Shaping a nanobody against a mycobacterial MPT63-like protein

A tryptophan on a short helix offers its broad aromatic ring at the site studied here, on an MPT63-like domain-containing protein from Mycobacterium. The binder is a nanobody, with residues numbered sequentially rather than by an antibody scheme. Every structure and binding effect described here is computed, not measured.

Target sequence: MLATVAGAGCASVSDRPESSVIATTGIPVVTTAAPPTAQAEPLGATIQATIDSWAEGGQISGTAAYTVDNLRPITATNSYTEVTGTLYAVDVMVQAQTGVTTVHPWHFALRTANGTNLTPDLSAVDNGLPATDLPQGQKVSGPVAVDVPPGETIAEVVLTNGLGGTQLGRWIVG

Starting nanobody: DVQLVESGGGLVQPGGSLRLSCAASESIAGIKYLAWYRQGPGEQRELVAVISSTGIPDYADSVKGRFTISRDNAKNMVYLLMSNLRPEDTAVYYCNRPNYGPWGQGTQVTVSS

Modelled complex:
């Protein structure tokens, strides 16, 4: 390995697979080789995931395709955003496939090389990925911005099922 | 500066419910995100829930399905309805704008076990 085998980013696809495949109840399952959340994908790839959200009317659930690309430093677009490190953005596109998919910038994080998930800065960009309930068949896109502390190295973009929730997918920066 | 004042905390039994309130000194209608945070004894302040100006919420995994954030722009209020409370929910709860500096005094929630 590997270890770093990944030395530079393009060689690090041997990262830890941690997620389990959830089998459907009552129907024989023909297992494929690709677990839904266990493997990392390169930036630009599309990952399918199910998001569960809780609203006043009850639980909302949807499956969507997520594409994440174009990690880059940016400058905040307003004067009241405090940035203590370097502000980075990634471009996110969400295509709702079944049900209603709640889209929220907090579903994304930049993961540092030492394993810390950095929460998005919701104020930094005016036209960022919106928070919305996305009906089946619809799509939405926008950047998600994160203030990255000095000295940190970004290793991955992570999609979670809400803040601190189950990791649903990851894109290797590379 | 918008002043945000938390209230509604108290002592509650495990499994119980509380509703926290956050009163704003000015209109919140133009504020894109408002959030609740909490800080347990000896712990760092953590995000609990956030709600967008159009009413779309998100929650920390530890409270998902038990807590509901809402906002009433007409009354300049943000609420956190906490259900099925657990001892680990014991904390001082704060209302604020994400990525914004000043903090209020918070409101204490104690879940006795």
């Amino acid at each position: 390995m590997l270890a770093t085998v990944a030395g530079a980013g393009c060689a690090s696809v041997s990262d830890r697979p941690e997620s389990s495949v959830i089998a459907t109840t009552g129907i024989p399952v023909v297992t494929t080789a690709a677990p839904p959340t266990a493997q990392a994908e390169p930036l630009g790839a599309t990952i399918q995931a199910t998001i569960d959200s809780w609203a006043e009317g009850g639980q909302i659930s949807g499956t969507a395709a997520y594409t994440v690309d174009n990690l880059r430093p940016i400058t905040a677009t307003n004067s009241y955003t405090e940035v203590t490190g370097t502000l980075y953005a990634v471009d996110v596109m969400v295509q709702a496939q079944t049900g209603v998919t709640t889209v929220h910038p907090w579903h994304f994080a930049l993961r540092t090389a030492n394993g810390t998930n950095l929460t998005p800065d919701l104020s930094a960009v005016d036209n960022g990925l919106p928070a919305t309930d996305l009906p089946q068949g619809q799509k939405v896109s926008g950047p998600v911005a994160v203030d990255v502390p000095p000295g940190e190295t970004i290793a991955e973009v992570v999609l979670t099922n809400g803040l601190g929730g189950t990791q649903l997918g990851r894109w290797i920066v590379g | 500066d918008v002043q945000l004042v938390e209230s509604g905390g108290g002592l509650v039994q495990p499994g119980g419910s509380l509703r926290l309130s956050c009163a704003a000194s000015e209109s919140i209608a133009g504020i894109k995100y408002l959030a609740w945070y909490r800080q347990g004894p000896g712990e760092q302040r953590e995000l609990v829930a956030v709600i967008s100006s159009t009413g779309i919420p998100d929650y920390a995994d530890s409270v998902k399905g038990r807590f509901t954030i809402s906002r009433d722009n007409a009354k300049n209020m943000v609420y956190l309805l906490m259900s099925n409370l657990r001892p680990e929910d014991t904390a001082v709860y704060y209302c604020n704008r994400p990525n914004y500096g000043p903090w209020g005094q918070g409101t204490q929630v104690t879940v006795s076990s």

That tryptophan is target W106, initially contacted by binder L47, V50 and D58. Each step mutates the working design, the best nanobody so far, and is compared with it.

Step 1 is I56→V/N99→D. In CDR2, I56 rests on target A131 and T132; in CDR3, N99 lies against target D121 and hydrogen-bonds to the L122 backbone. Predicted affinity decreases. Those contacts survive, but D99 puts a negative charge beside D121, a plausible source of repulsion, and binder Y59 loses its backbone hydrogen bond to target L163.

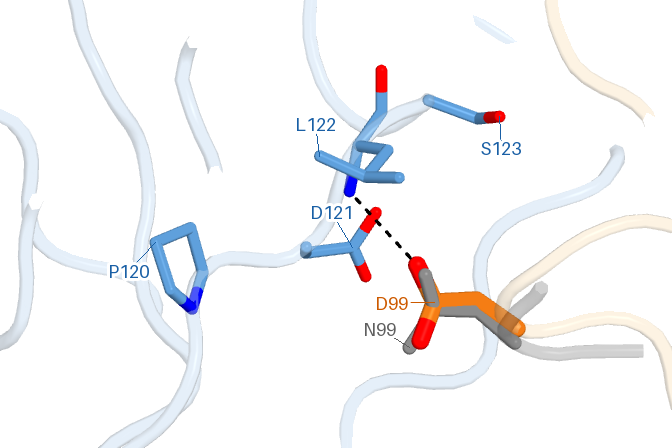
N99→D beside target D121 and L122, with the old side chain gray, the new one orange and target residues blue. Dashes in these pictures mark polar contacts in a single prediction; the text counts only contacts that most of the models share.

Step 2, I56→V/Y59→R, pairs the same valine with a change to CDR2's Y59, which touches target W54 and bonds to L163. The variant is predicted to bind worse. R59 keeps touching W54 and hydrogen-bonds to its backbone, but the L163 bond goes. V56 retains its partners, and neither mutation can be blamed separately.

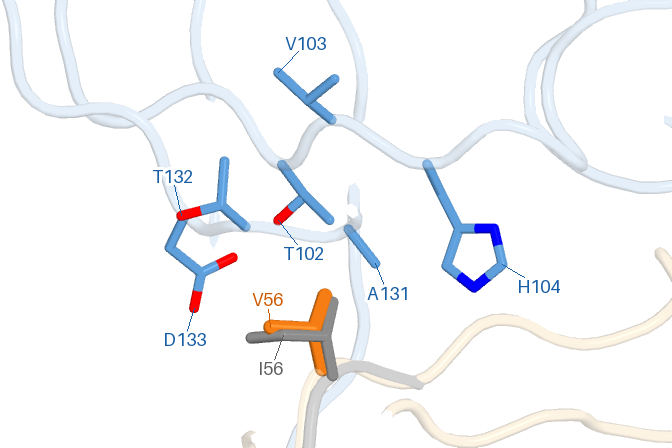
I56→V near target A131 and T132.

Step 3, P98→I, replaces a CDR3 proline that sits against target L122. Predicted affinity drops. Isoleucine reaches W106 as well, but binder N99 trades its L122 backbone bond for a hydrogen bond to D121, and Y59 loses its L163 bond. Proline's rigidity may help position the loop.

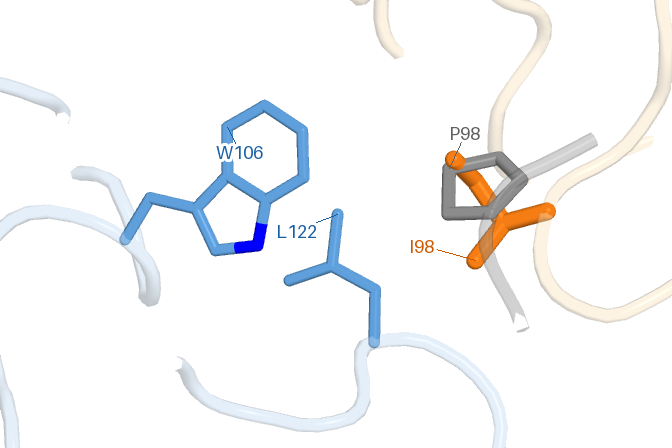
P98→I with target W106 and L122.

Step 4 is T54→V/N99→R. CDR2's T54 only grazes target A131, while N99 meets D121 and L122. Binding is predicted to be worse. R99 forms salt bridges with target D121 and D147 and bonds to the E82 backbone, but binder P98 leaves L122, and V54 still only grazes A131. Attractive charge pairs do not guarantee a net gain.

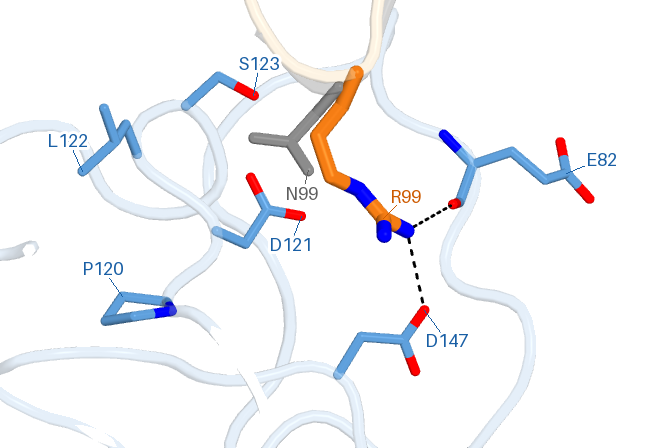
N99→R among target E82, D121 and D147.

Step 5, Y33→L/N99→A, removes a CDR1 ring lying on target L122 and A131, along with the amide beside D121. Predicted affinity decreases sharply. No reliable pose emerges, so contacts cannot explain the loss.

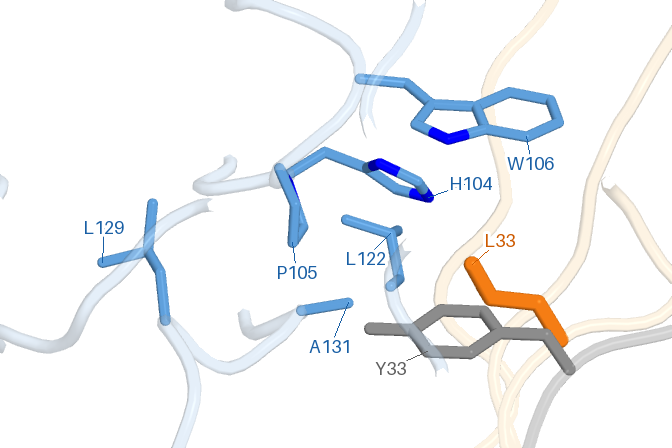
Y33→L near target W106, L122 and A131.

Step 6 is D58→L/N99→W. CDR2's D58 touches target H104 and W106 and hydrogen-bonds to H107; N99 still adjoins D121 and L122. Predicted affinity increases, and both mutations enter the working design. In a shifted pose, L58 contacts target H104, W106 and L163, while W99 meets I27, P120 and D121. Added nonpolar contact may outweigh the lost hydrogen bonds, including those from binder Y59 and D61 to L163, though the credit cannot be divided.

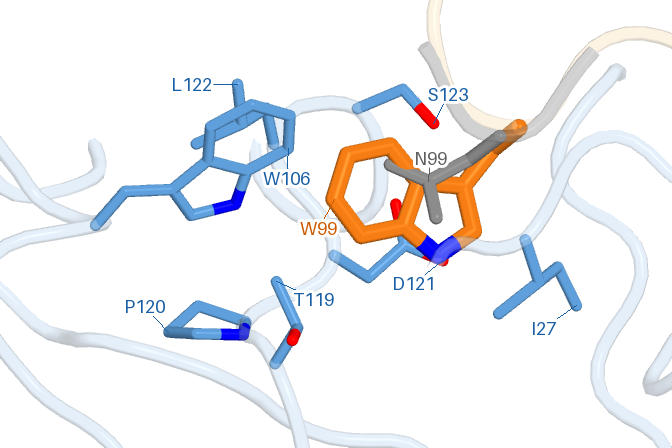
N99→W near target I27, P120 and D121, with the old binder laid onto the new pose.

Step 7, G101→S, alters a CDR3 glycine that brushes target T24. Predicted affinity is essentially unchanged, and glycine stays. Serine merely brushes T25, suggesting a peripheral position.

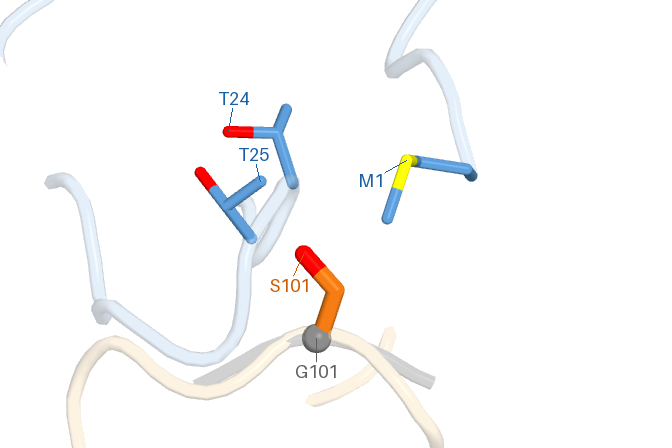
G101→S near target T24 and T25.

Step 8, S52→E/Y59→D, places two acids in CDR2, where S52 skims target A131 and Y59 leans on W54. This variant is predicted to bind far worse and has no dependable pose. Either charge could be poorly accommodated, and the tyrosine ring is lost too.

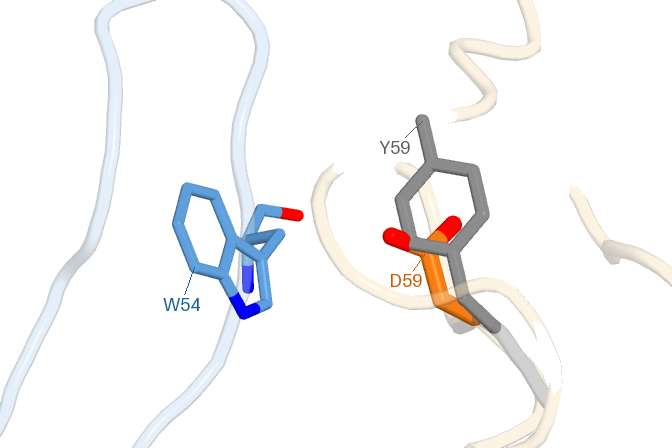
Y59→D beside target W54, with the variant laid onto the earlier design's pose.

Step 9 is I56→M/G101→L. I56 now covers target A131, T132 and D133, while G101 remains marginal. Predicted affinity falls steeply. M56 adds target T102, binder D61 regains its L163 bond, and L101 finds no lasting partner. These contacts do not account for the decline.

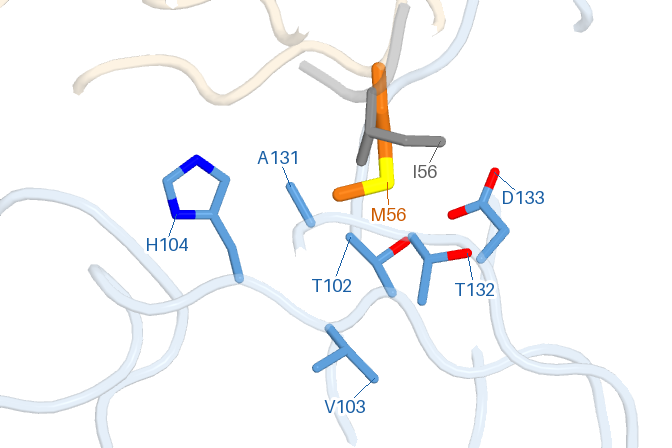
I56→M among target T102, A131, T132 and D133.

Step 10, Y33→I, changes the tyrosine against target L122 and A131. The nanobody is predicted to bind better, so I33 is kept. The pose shifts: I33 touches W106 and L122, binder K32 settles against L122, and V50 reaches L163. A compact, branched side chain may let these hydrophobic surfaces fit together more closely. Step 5's leucine came with another mutation, so it is not a clean comparison.

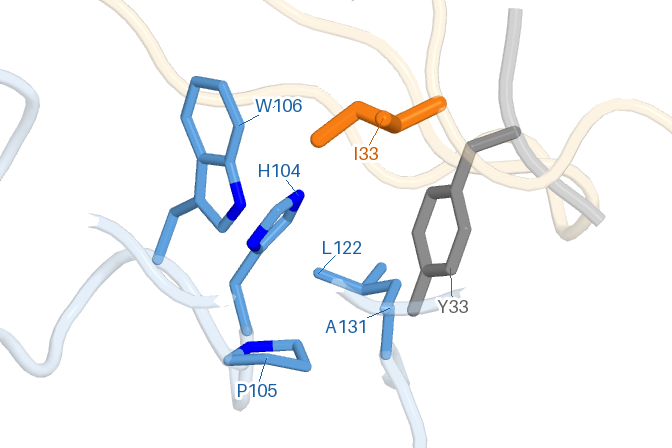
Y33→I near target W106, L122 and A131.

Step 11, S52→D, replaces a serine in faint contact with target H104 and A131. A large decrease in predicted affinity follows. Aspartate presses on A131 and the pose moves. As may also apply in step 8, a carboxylate here probably gives up water without finding a compensating partner.

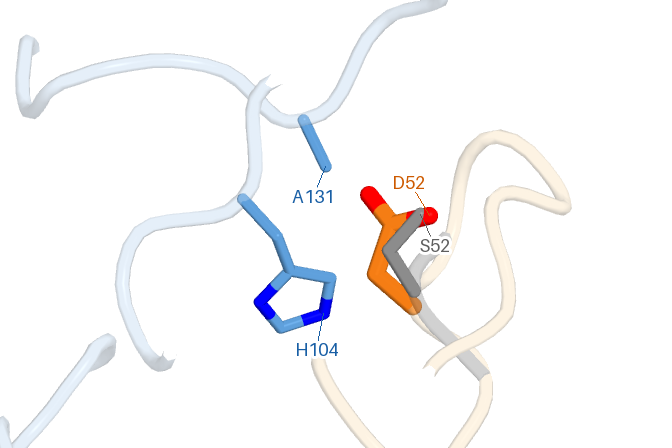
S52→D beside target H104 and A131.

Step 12, I56→L, swaps the isoleucine on target H104, A131 and T132 for its isomer. Binding is predicted to be much worse. Leucine keeps those partners and adds T102, but binder I33 loses L122. Shape seems to matter here beyond hydrophobicity.

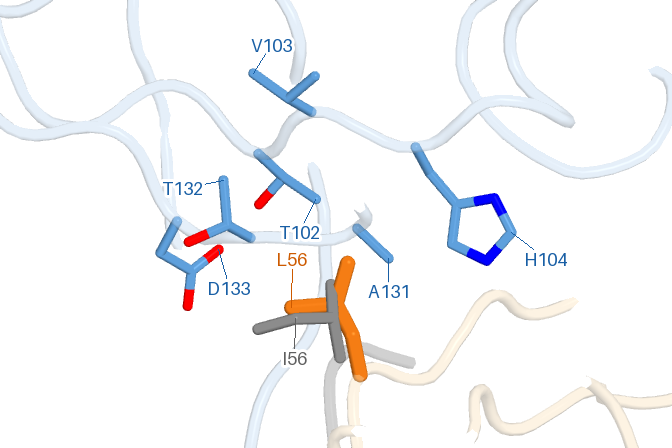
I56→L among target T102, H104, A131 and T132.

Step 13, W99→K, removes the ring lying on target I27, T119, P120 and D121. Predicted affinity increases, and K99 joins the working design. With the pose shifted, lysine forms salt bridges to D121 and D147 and bonds to the E82 backbone, while binder Y100 gains hydrogen bonds to that backbone and S123. Charge complementarity probably helps. Arginine reached the same partners in step 4 without a predicted gain, but in a different background and alongside T54→V.

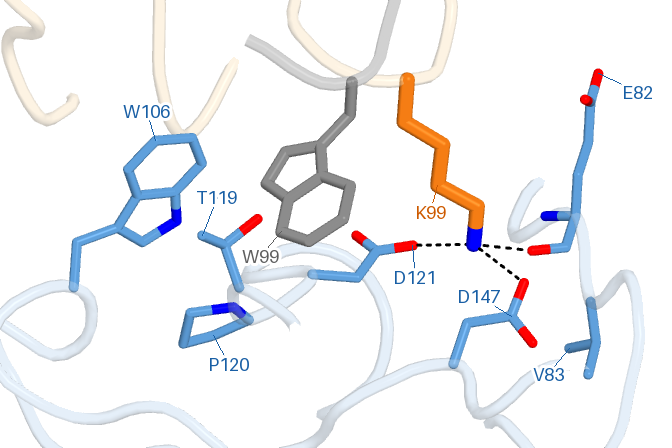
W99→K among target E82, D121 and D147.

Step 14 is L58→K/R97→K. L58 nestles among target H104, W106, H107 and L163, while CDR3's R97 scarcely reaches S123. Predicted affinity decreases greatly, leaving no trustworthy pose. A charge in the leucine's largely nonpolar surroundings is a likely cost, though R97 may also matter.

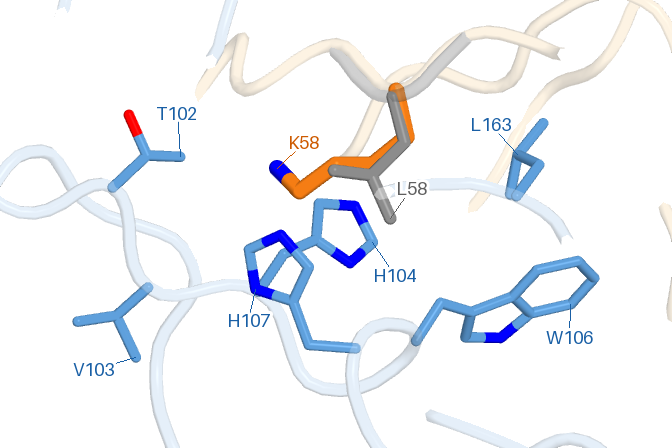
L58→K near target H104, W106, H107 and L163, with the variant laid onto the earlier design's pose.

Step 15, L58→G, strips away the side chain from that same cluster. The result is predicted to bind far worse. Glycine only skims target H104, and in the shifted pose binder K32, I33 and V50 lose L122, W106 and L163 respectively. New contacts, including a salt bridge from K32 to target D126, do not compensate. L58 appears to support the packing around it.

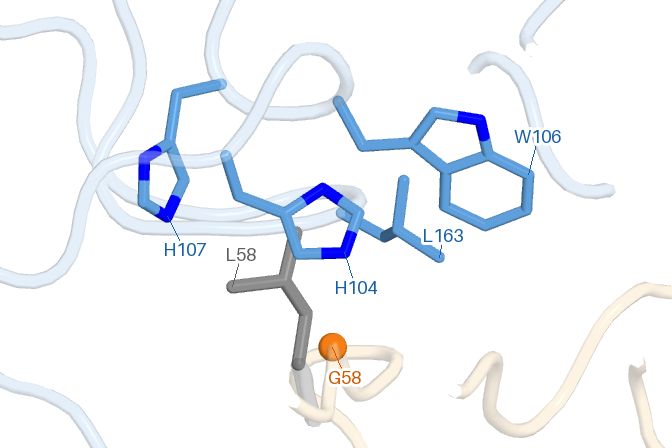
L58→G near target H104, W106, H107 and L163.

Step 16 is I56→P/Y100→V. I56 contacts target H104, A131 and T132; CDR3's Y100 hydrogen-bonds to target D121, S123 and the E82 backbone. Predicted affinity drops heavily. The pose shifts, P56 moves from H104 toward T102 and D133, and V100 holds no stable contact. Binder T54 and K99 also lose their bonds to the A131 and E82 backbones. Dismantling this polar network probably contributes, but proline may share the blame.

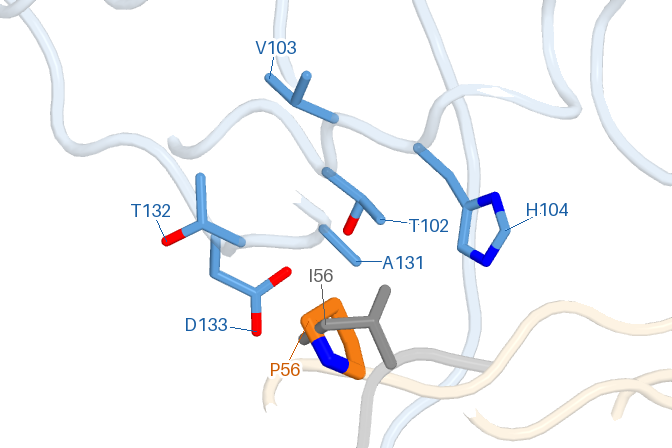
I56→P among target T102, H104, A131 and T132.

The best design comes from step 13 and carries Y33→I/D58→L/N99→K relative to the start. It is predicted to bind far better than the starting nanobody, with a confidently modelled interface.

Final nanobody: DVQLVESGGGLVQPGGSLRLSCAASESIAGIKILAWYRQGPGEQRELVAVISSTGIPLYADSVKGRFTISRDNAKNMVYLLMSNLRPEDTAVYYCNRPKYGPWGQGTQVTVSS

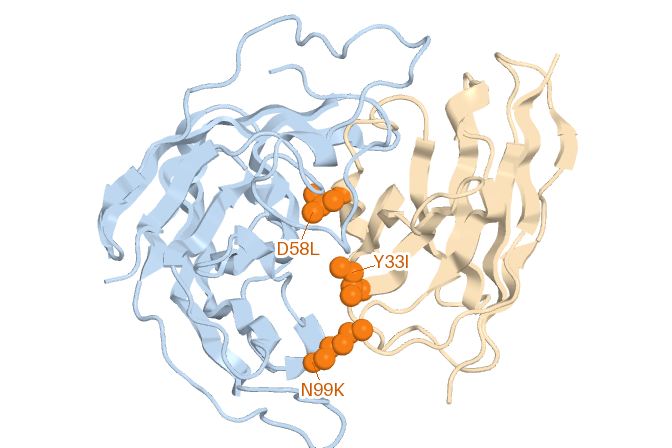
The final complex, with the target pale blue, the binder pale orange and side chains that differ from the start as orange spheres.

The predictions favor a hydrophobic core around target W106 and L163, supplied by binder I33, L47, V50, L58 and P98. Position 58 suits a substantial nonpolar side chain, 33 prefers isoleucine to tyrosine, and 98 prefers proline to isoleucine. No tested variant improves on I56 against target H104, A131 and T132, or on Y59 against W54.

At the acidic patch of target D121 and D147, the predictions favor binder K99 for salt bridges, with Y100 beside it providing a ring and hydrogen bonds. They argue against acids at binder position 52, emptying position 58 and even a conservative leucine at 56. Less certainly, since those mutations came in pairs, they also discourage an acid at 99, lysine at 58 and removing the tyrosine at 59 or 100.